# Reading side-chain swaps in a minibinder against dUTPase

The target is a bacterial dUTPase: MHWAELYEYQRQLDKYIEQHKNVEKESVVDHKTLAFYVELGELANETRCFKFWSNKPESDHETIKEEYVDGLHFLLSLGIELNSYVESAEISDVTSRTEAFLTVYQRLGEWKRKKTKQAYQNLFDAYVTLAAALNISEEDMKQAYLEKNDENYDRQDRGY

The starting design is a 92-residue minibinder: GIEKYRLLLRLFSELAEEATRRSGSEEHREVFKELYEFLRREVEAAEGEDSHEIQVRLRRYARERFGGVSKELRRAIISVIYESFFRFRVSQ

The two are predicted to dock like this:
């Protein structure tokens, strides 16, 4: 995956949004961090992987890809805010989807506390590992990201 | 000008032809022809604008003009626009 390509798309979108809104810069990192925590929970809910008491199936794969990309949007944006750019991601083996999610939560907490480039890399690796655990290919991830990126421009133009 | 963006026009045309060939669809060809002509006019009229501003206008045009096309064609349009502009910017 050419992560540099996605970072460039995200940088352009972030800049476009800032031109159309008065955003206080000093608090945006905390807001984006909370947004990422929220998106991770929403993604888990769509997979239903942790609901051992239920027989209800997970959501459609398209829905799961869209929720994953919502999180990816904030992950990329946070990297830009802190000048932390990933050039490659290492995918790890996991024993379950629940383990993959818990690892992302752990790395997110570590990154939030440390704010180091290595902690960001570890978080990024965990999030890409989660994509693999969810059967989201790199091609599917990129296509879903581009669609959401374009949609975000449209929302901004309409005043959303 | 057009001389500043000549590579962009070539990249867009090449990627659009590939997408059309993969689909085998005359509709793809017709849509990409119209998008190319819009892009050509925008780059000819550009007055020192960043390529990103041109890209935003092209995406807006595509959304307004071709919002009712199939999901497959919409995905192709988005992919061709994003990839052509990215390759152009990296080459600069």
């Amino acid at each position: 995956m050419h992560w540099a390509e996605l970072y460039e798309y995200q940088r352009q979108l972030d800049k476009y949004i800032e031109q159309h809104k008065n955003v206080e810069k000093e608090s945006v990192v905390d807001h984006k961090t909370l947004a990422f925590y929220v998106e991770l929970g929403e993604l888990a809910n769509e997979t239903r992987c942790f609901k051992f008491w239920s027989n209800k199936p997970e959501s459609d794969h398209e829905t799961i890809k869209e929720e994953y990309v919502d999180g990816l949007h904030f992950l990329l944006s946070l990297g830009i805010e802190l000048n932390s750019y990933v050039e490659s991601a290492e995918i790890s083996d996991v024993t379950s989807r629940t383990e993959a999610f818990l690892t992302v939560y752990q790395r997110l907490g570590e990154w939030k506390r440390k704010k180091t480039k290595q902690a960001y890399q570890n978080l990024f690796d965990a999030y890409v590992t989660l994509a693999a655990a969810l059967n989201i290919s790199e091609e599917d991830m990129k296509q879903a990201y581009l669609e959401k990126n374009d949609e975000n421009y449209d929302r901004q133009d309409r005043g959303y | 000008g057009i001389e500043k963006y000549r590579l962009l026009l070539r990249l867009f045309s090449e990627l659009a032809e590939e997408a059309t060939r993969r689909s085998g669809s005359e509709e793809h060809r017709e849509v990409f022809k119209e998008l190319y002509e819009f892009l050509r006019r925008e780059v000819e009229a550009a007055e020192g604008e960043d390529s990103h501003e041109i890209q935003v206008r092209l995406r807006r045009y595509a959304r307004e003009r071709f919002g009712g096309v199939s999901k497959e064609l919409r995905r192709a349009i988005i992919s061709v626009i994003y990839e052509s502009f990215f390759r152009f910017r990296v080459s600069q």

The site is almost entirely helical and rich in acidic residues. Binder helix 3 faces the target's Gln12, Tyr16, Tyr153 and a run of aspartates at 150, 154 and 157. Binder helix 4 lies along the target's Glu5, Glu8, Tyr9 and the stretch from Lys142 to Asp150.

All structures and binding effects here are computed, not measured, and may be mistaken. Each variant is built on the best design so far and compared with it.

## E83D

After E83D, the predicted affinity is about the same. Binder Glu83, on helix 4, forms a salt bridge with the target's Lys142 while sitting near the like charge of Glu5. The shorter aspartate keeps both relationships, which suggests some freedom in length here. Glu83 stays.

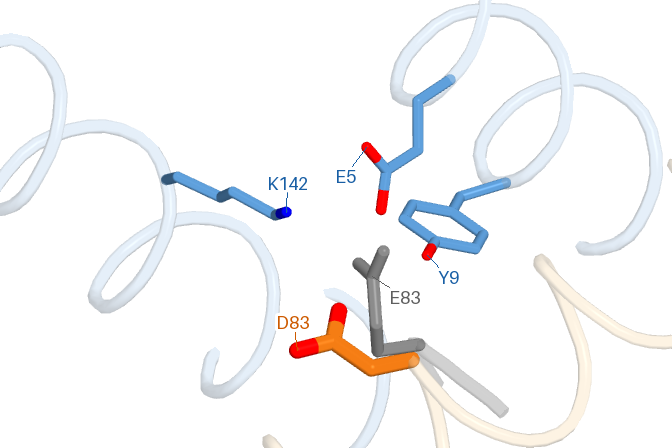
E83D is shown with the old side chain in gray, the new one in orange, and target residues Glu5, Tyr9 and Lys142 in blue. Each close-up shows one of several predicted models, with close polar atoms joined by dashes; the description keeps to bonds found in a majority of the models.

## H52E + Y82E + E83R

The predicted call for H52E + Y82E + E83R is reduced binding. Binder His52, on helix 3, hydrogen-bonds to and rests against the target's Gln12 and Tyr153. Glutamate trades this for a salt bridge with target Lys15 and an unfavorable approach to Glu8.

On helix 4, binder Tyr82 touches the target's Tyr9, Leu146, Asn149 and Asp150 and hydrogen-bonds to all but the leucine. Glutamate retains only the packing on Tyr9 and Leu146, while binder Arg83 gives up the bridge to target Lys142. Any of these losses could matter, and none of the swaps is kept.

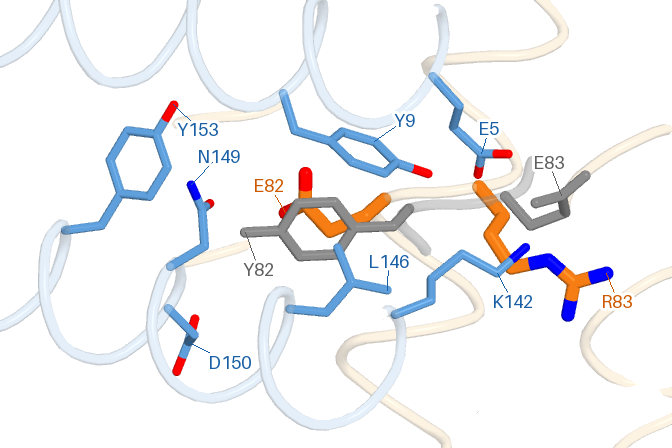
Y82E and E83R appear among target residues including Tyr9, Lys142, Leu146 and Asn149.

## R59K

R59K makes little difference to predicted binding. Binder Arg59, on helix 3, lies against the target's Tyr153 and Asp150, forming a salt bridge with the latter. Lysine keeps only the tyrosine contact, and binder Ile78 now reaches Asp150. The bridge seems dispensable, but the swap is not adopted.

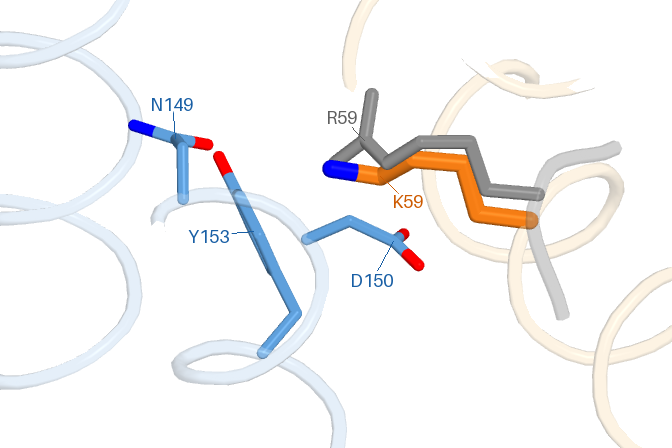
R59K is drawn with the target's Asn149, Asp150 and Tyr153.

## I78Y

With I78Y installed, the design is expected to be an inferior binder. Ile78, on binder helix 4, fits against the target's Leu146 and Glu147. Tyrosine gains a hydrogen bond to target Asp150 but leaves Leu146, and binder Tyr82 loses its packing on Asp150. The new bond probably cannot repay the disturbed nonpolar fit, so Ile78 stays.

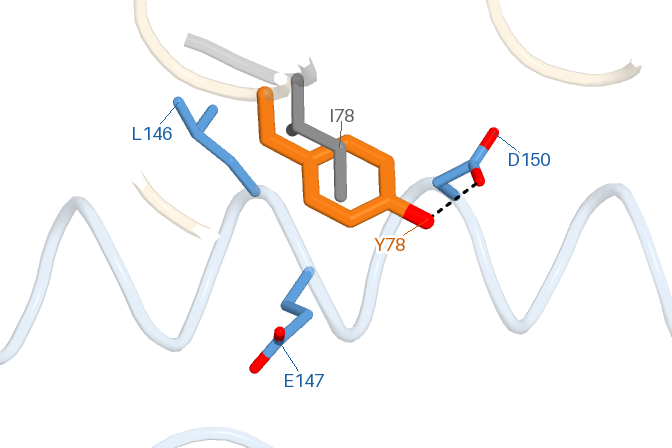
I78Y is shown beside the target's Leu146, Glu147 and Asp150.

## R75H

After R75H, the computed affinity is essentially unchanged. Binder Arg75, on helix 4, forms salt bridges with the target's Glu62 and Glu147 and leans on Gln143 and Glu147. Histidine keeps only the Gln143 contact. These bridges apparently add little, perhaps because water competes for the charges. Arg75 is retained.

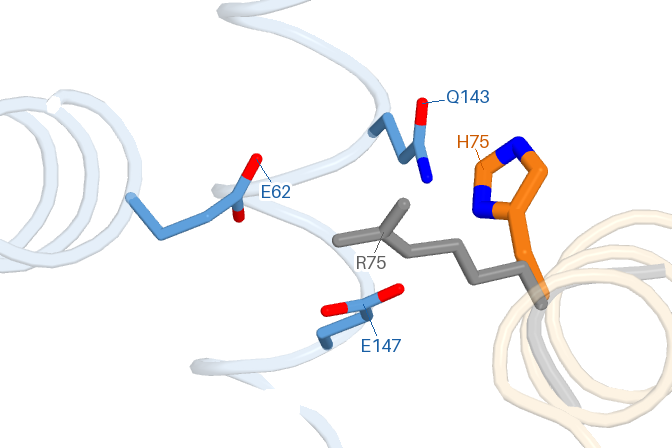
R75H is drawn with the target's Glu62, Gln143 and Glu147.

## V56F + R75Q + R89H

For V56F + R75Q + R89H, the prediction is reduced binding. Binder Val56, on helix 3, touches the target's Tyr16 and Tyr153, whereas phenylalanine keeps Tyr16 and exchanges Tyr153 for Asp157. Binder Gln75 replaces the arginine's salt bridges with a hydrogen bond to target Glu147. Near the end of helix 4, binder Arg89 only grazes target Glu8, and histidine makes no lasting contact.

Since R75H was tolerated, the lost Tyr153 contact is a reasonable suspect, though it is not isolated. The variant is dropped.

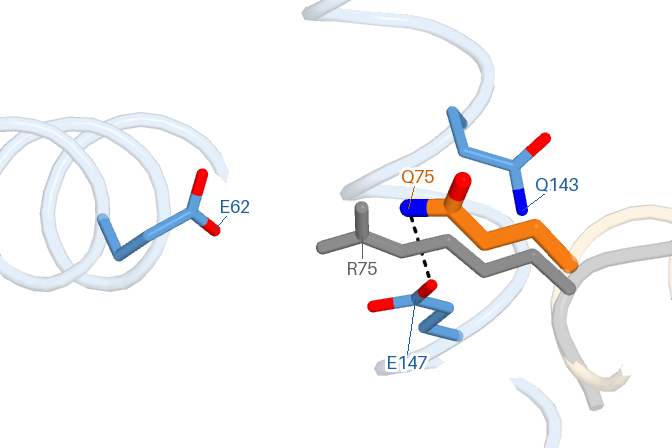
R75Q is shown facing the target's Glu62, Gln143 and Glu147.

## R59F

R59F makes predicted binding stronger. Like lysine, phenylalanine gives up the salt bridge to the target's Asp150 and keeps the contact with Tyr153. An uncharged, hydrophobic side chain may cover that ring at a lower cost in shedding water. Binder His52 also gains contact with target Tyr16, and Ile78 replaces Tyr82 in packing on target Asp150. This becomes the best design so far.

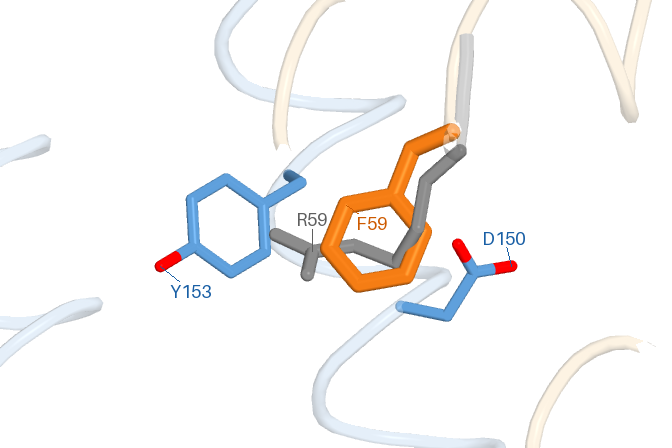
R59F appears next to the target's Asp150 and Tyr153.

## Q55F

With Q55F installed, the model gives a roughly equivalent binder. Gln55, on binder helix 3, has no consistent target contact. Phenylalanine reaches the target's Tyr153, but binder Phe59 then leaves that ring for Asp150. The two phenylalanines may simply be competing for one surface. The swap is set aside.

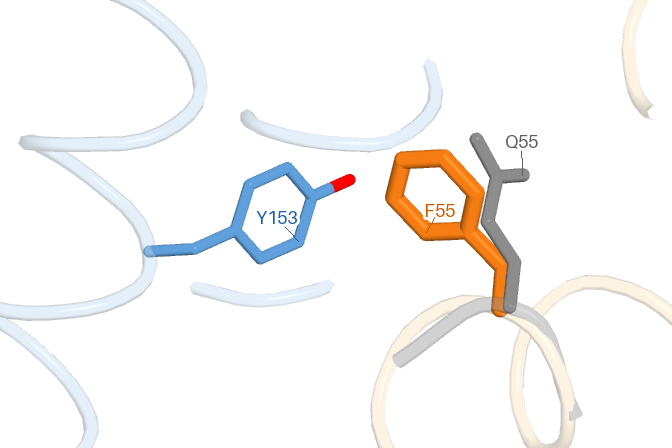
Q55F is drawn with the target's Tyr153.

## R89P

After R89P, the predicted affinity is far lower. In the best design so far, binder Arg89 forms a salt bridge with the target's Glu8. Proline loses it, and binder Phe86 and Phe59 lose contact with target Glu8 and Tyr153, respectively. Proline lacks the backbone NH that a helix uses for hydrogen bonding, so distortion of helix 4 may add to the damage. Arg89 stays.

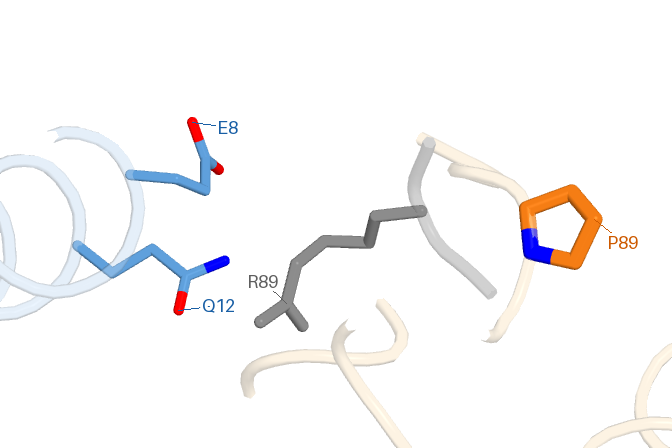
R89P is shown near the target's Glu8 and Gln12.

## E83K

The predicted call for E83K is greatly reduced binding. Reversing the charge might seem attractive near the target's Glu5, but lysine only brushes Glu5 and Tyr9, and the bridge to target Lys142 disappears. Together with the tolerated aspartate, this suggests that Lys142 dictates the preferred charge at binder position 83. The glutamate is kept.

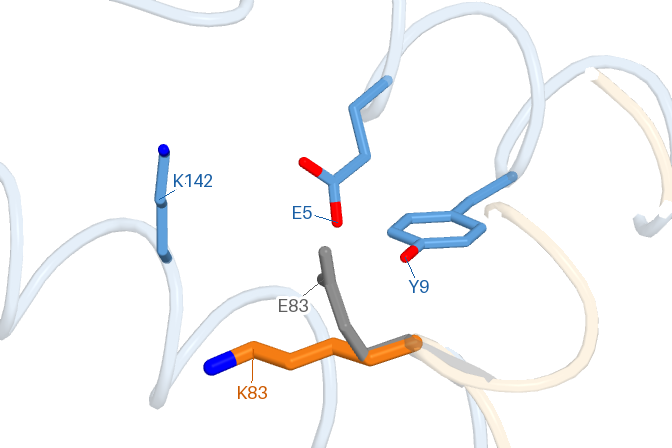
E83K appears with the target's Glu5, Tyr9 and Lys142.

## F86Y

F86Y makes binding stronger in the model. Binder Phe86, on helix 4, rests on the target's His2, Glu5, Glu8 and Tyr9. Tyrosine keeps all but His2 and forms no new hydrogen bond, so the contacts do not explain the gain. Its hydroxyl may simply suit these polar surroundings. The best design so far now carries R59F + F86Y.

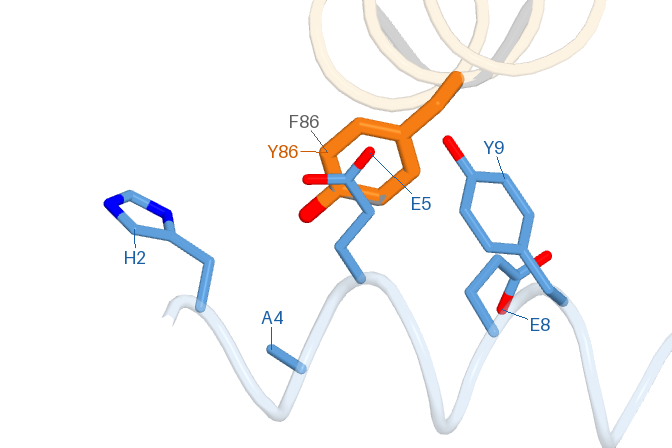
F86Y is drawn with the target's His2, Ala4, Glu5, Glu8 and Tyr9.

## Y82R

With Y82R installed, the design is predicted to be a far inferior binder. Arginine forms a salt bridge with the target's Asp150 and still hydrogen-bonds to Asn149, but it loses the tyrosine's contact with Leu146. The whole binder shifts, taking its His52 away from target Gln12 and Tyr16. The aromatic ring likely helps seat the binder in a way that a flexible, charged chain cannot. Tyr82 stays.

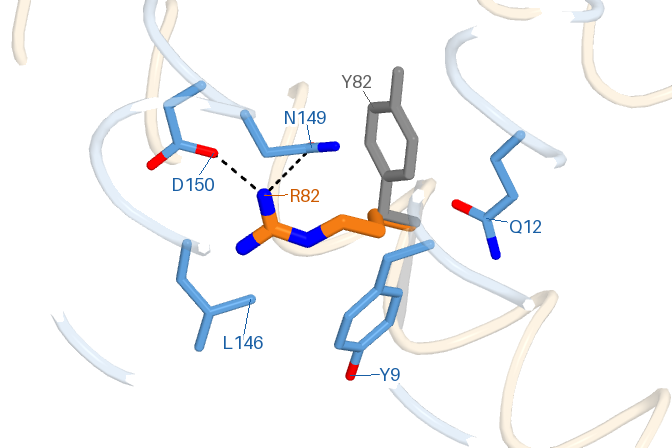
Y82R is shown with the old binder laid onto the new pose, among the target's Tyr9, Gln12, Leu146, Asn149 and Asp150.

## V56W + I78L + E83R

After V56W + I78L + E83R, the computed affinity is much lower. Binder Trp56 keeps the valine's contacts with the target's Tyr16 and Tyr153, but nearby binder His52 loses both. Binder Leu78 no longer reaches target Leu146, and Arg83 forfeits the bridge to target Lys142. The charge reversal echoes E83K, although the blame cannot be divided here. None of these swaps is kept.

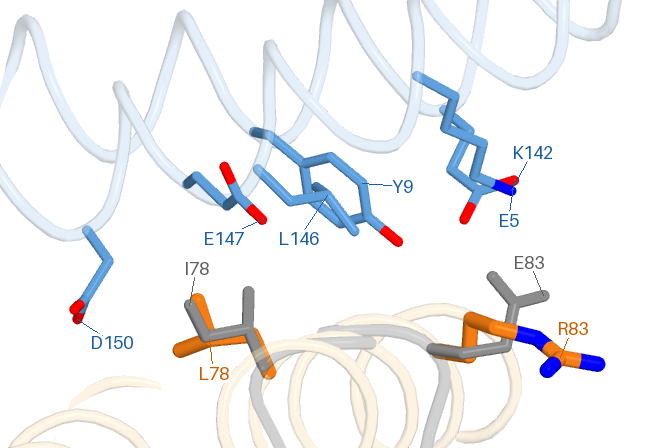
I78L and E83R appear with target residues including Lys142, Leu146, Glu147 and Asp150.

## I78M

The prediction for I78M is sharply reduced binding. Binder Ile78 sits against the target's Leu146, Glu147 and Asp150. With methionine, the binder cannot be placed reliably, so there are no new contacts to interpret. Considering tyrosine and leucine too, isoleucine's compact, beta-branched shape may matter more than hydrophobicity alone. Ile78 stays.

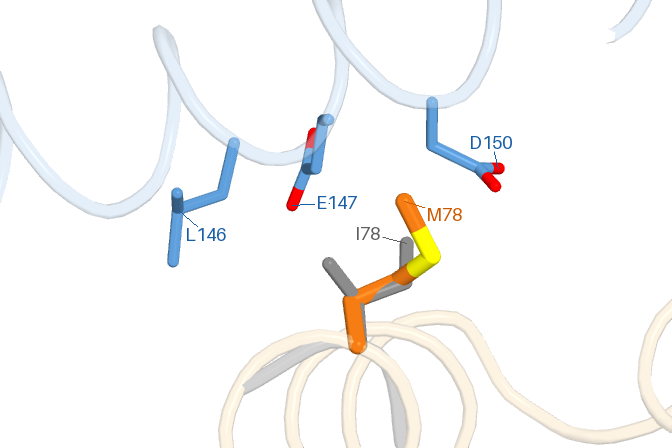
I78M is laid onto the earlier design's pose, beside the target's Leu146, Glu147 and Asp150.

## R63Y + S79K + Y82T

R63Y + S79K + Y82T makes predicted binding far weaker, and the resulting pose is too uncertain to read. Binder Arg63, on helix 3, had salt bridges with the target's Asp150, Asp154 and Asp157, which neutral tyrosine cannot reproduce. On helix 4, lysine replaces a serine that only skimmed target Gln143 and Leu146, and threonine removes the Tyr82 ring. Each change could contribute, and the variant is discarded.

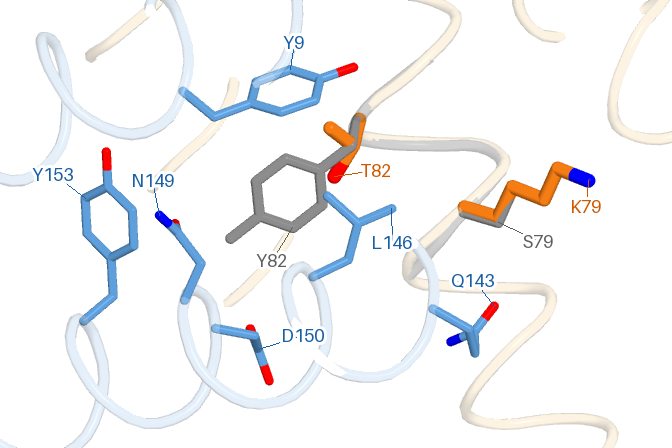
Y82T and S79K are laid onto the earlier design's pose, with target residues including Tyr9, Gln143, Leu146 and Asn149.

## Q55F + F59L + R75K

With Q55F + F59L + R75K installed, the design is expected to be a superior binder. Binder Phe55 and Leu59 both contact the target's Tyr153, which the paired phenylalanines did not manage. The smaller leucine may leave room to share the ring.

Binder Lys75 drops the arginine's salt bridges, still lies against the target's Gln143 and Glu147, and adds a backbone hydrogen bond to Gln143. Binder Tyr82 also regains its packing on target Asp150. The gain belongs to the combination, and all three swaps are carried forward.

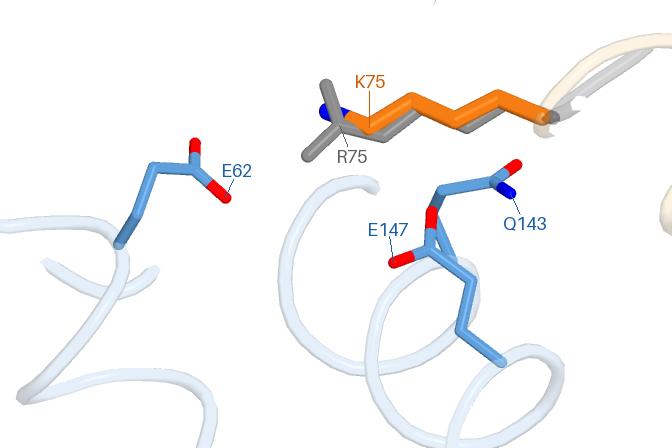
R75K is drawn with the target's Glu62, Gln143 and Glu147.

## L59P

After L59P, the predicted affinity is lower. Binder Leu59 covers the target's Tyr153, whereas proline only grazes Asp150. Binder His52 also loses its hold on Tyr153, although Tyr82 picks up a contact there. Proline probably both uncovers the ring and strains helix 3. Leu59 stays.

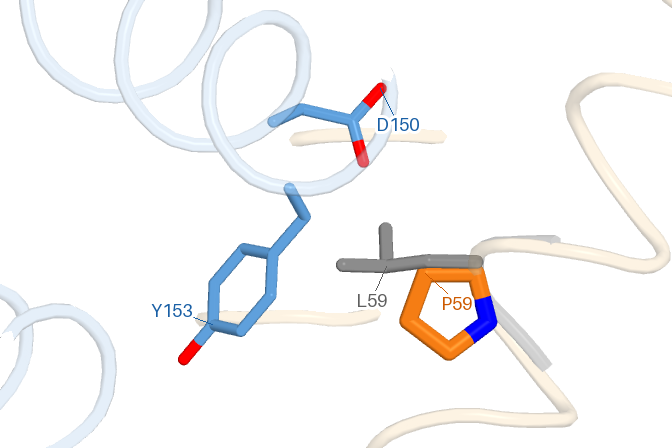
L59P is shown beside the target's Asp150 and Tyr153.

## The final design

The overall best design differs from the start by Q55F + R59L + R75K + F86Y. It is predicted to bind far better, with a confidently modelled interface.

Its sequence is: GIEKYRLLLRLFSELAEEATRRSGSEEHREVFKELYEFLRREVEAAEGEDSHEIFVRLLRYARERFGGVSKELRKAIISVIYESFYRFRVSQ

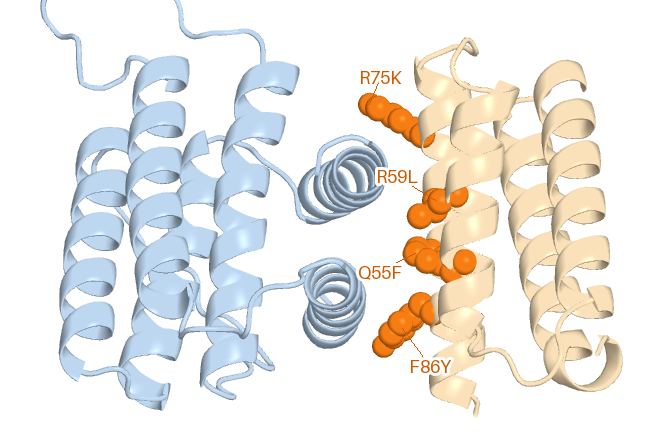
The final complex shows the target in pale blue and the binder in pale orange, with side chains that differ from the start as orange spheres.

## What this target wants from a binder

On binder helix 3, the predictions favor nonpolar cover for the target's Tyr153, supplied by Phe55, Val56 and Leu59, with His52 adding a hydrogen bond. Binder Arg60 and Arg63 meet the neighboring target aspartates, though neither was tested alone.

On binder helix 4, they favor Ile78 against the target's Leu146, Tyr82 between Tyr9 and Asn149, an acid at 83 facing Lys142, and tyrosine at 86 over Glu5, Glu8 and Tyr9. Binder position 75 is more forgiving and does not appear to need its salt bridges.

The predictions argue against replacing binder Ile78 or Tyr82, placing a positive charge at 83, or putting proline in either contacting helix. Larger aromatics at 56 fared poorly too, but only in combinations. Although this site is acidic, the modelled designs gain more from well-fitted packing than from extra positive charge.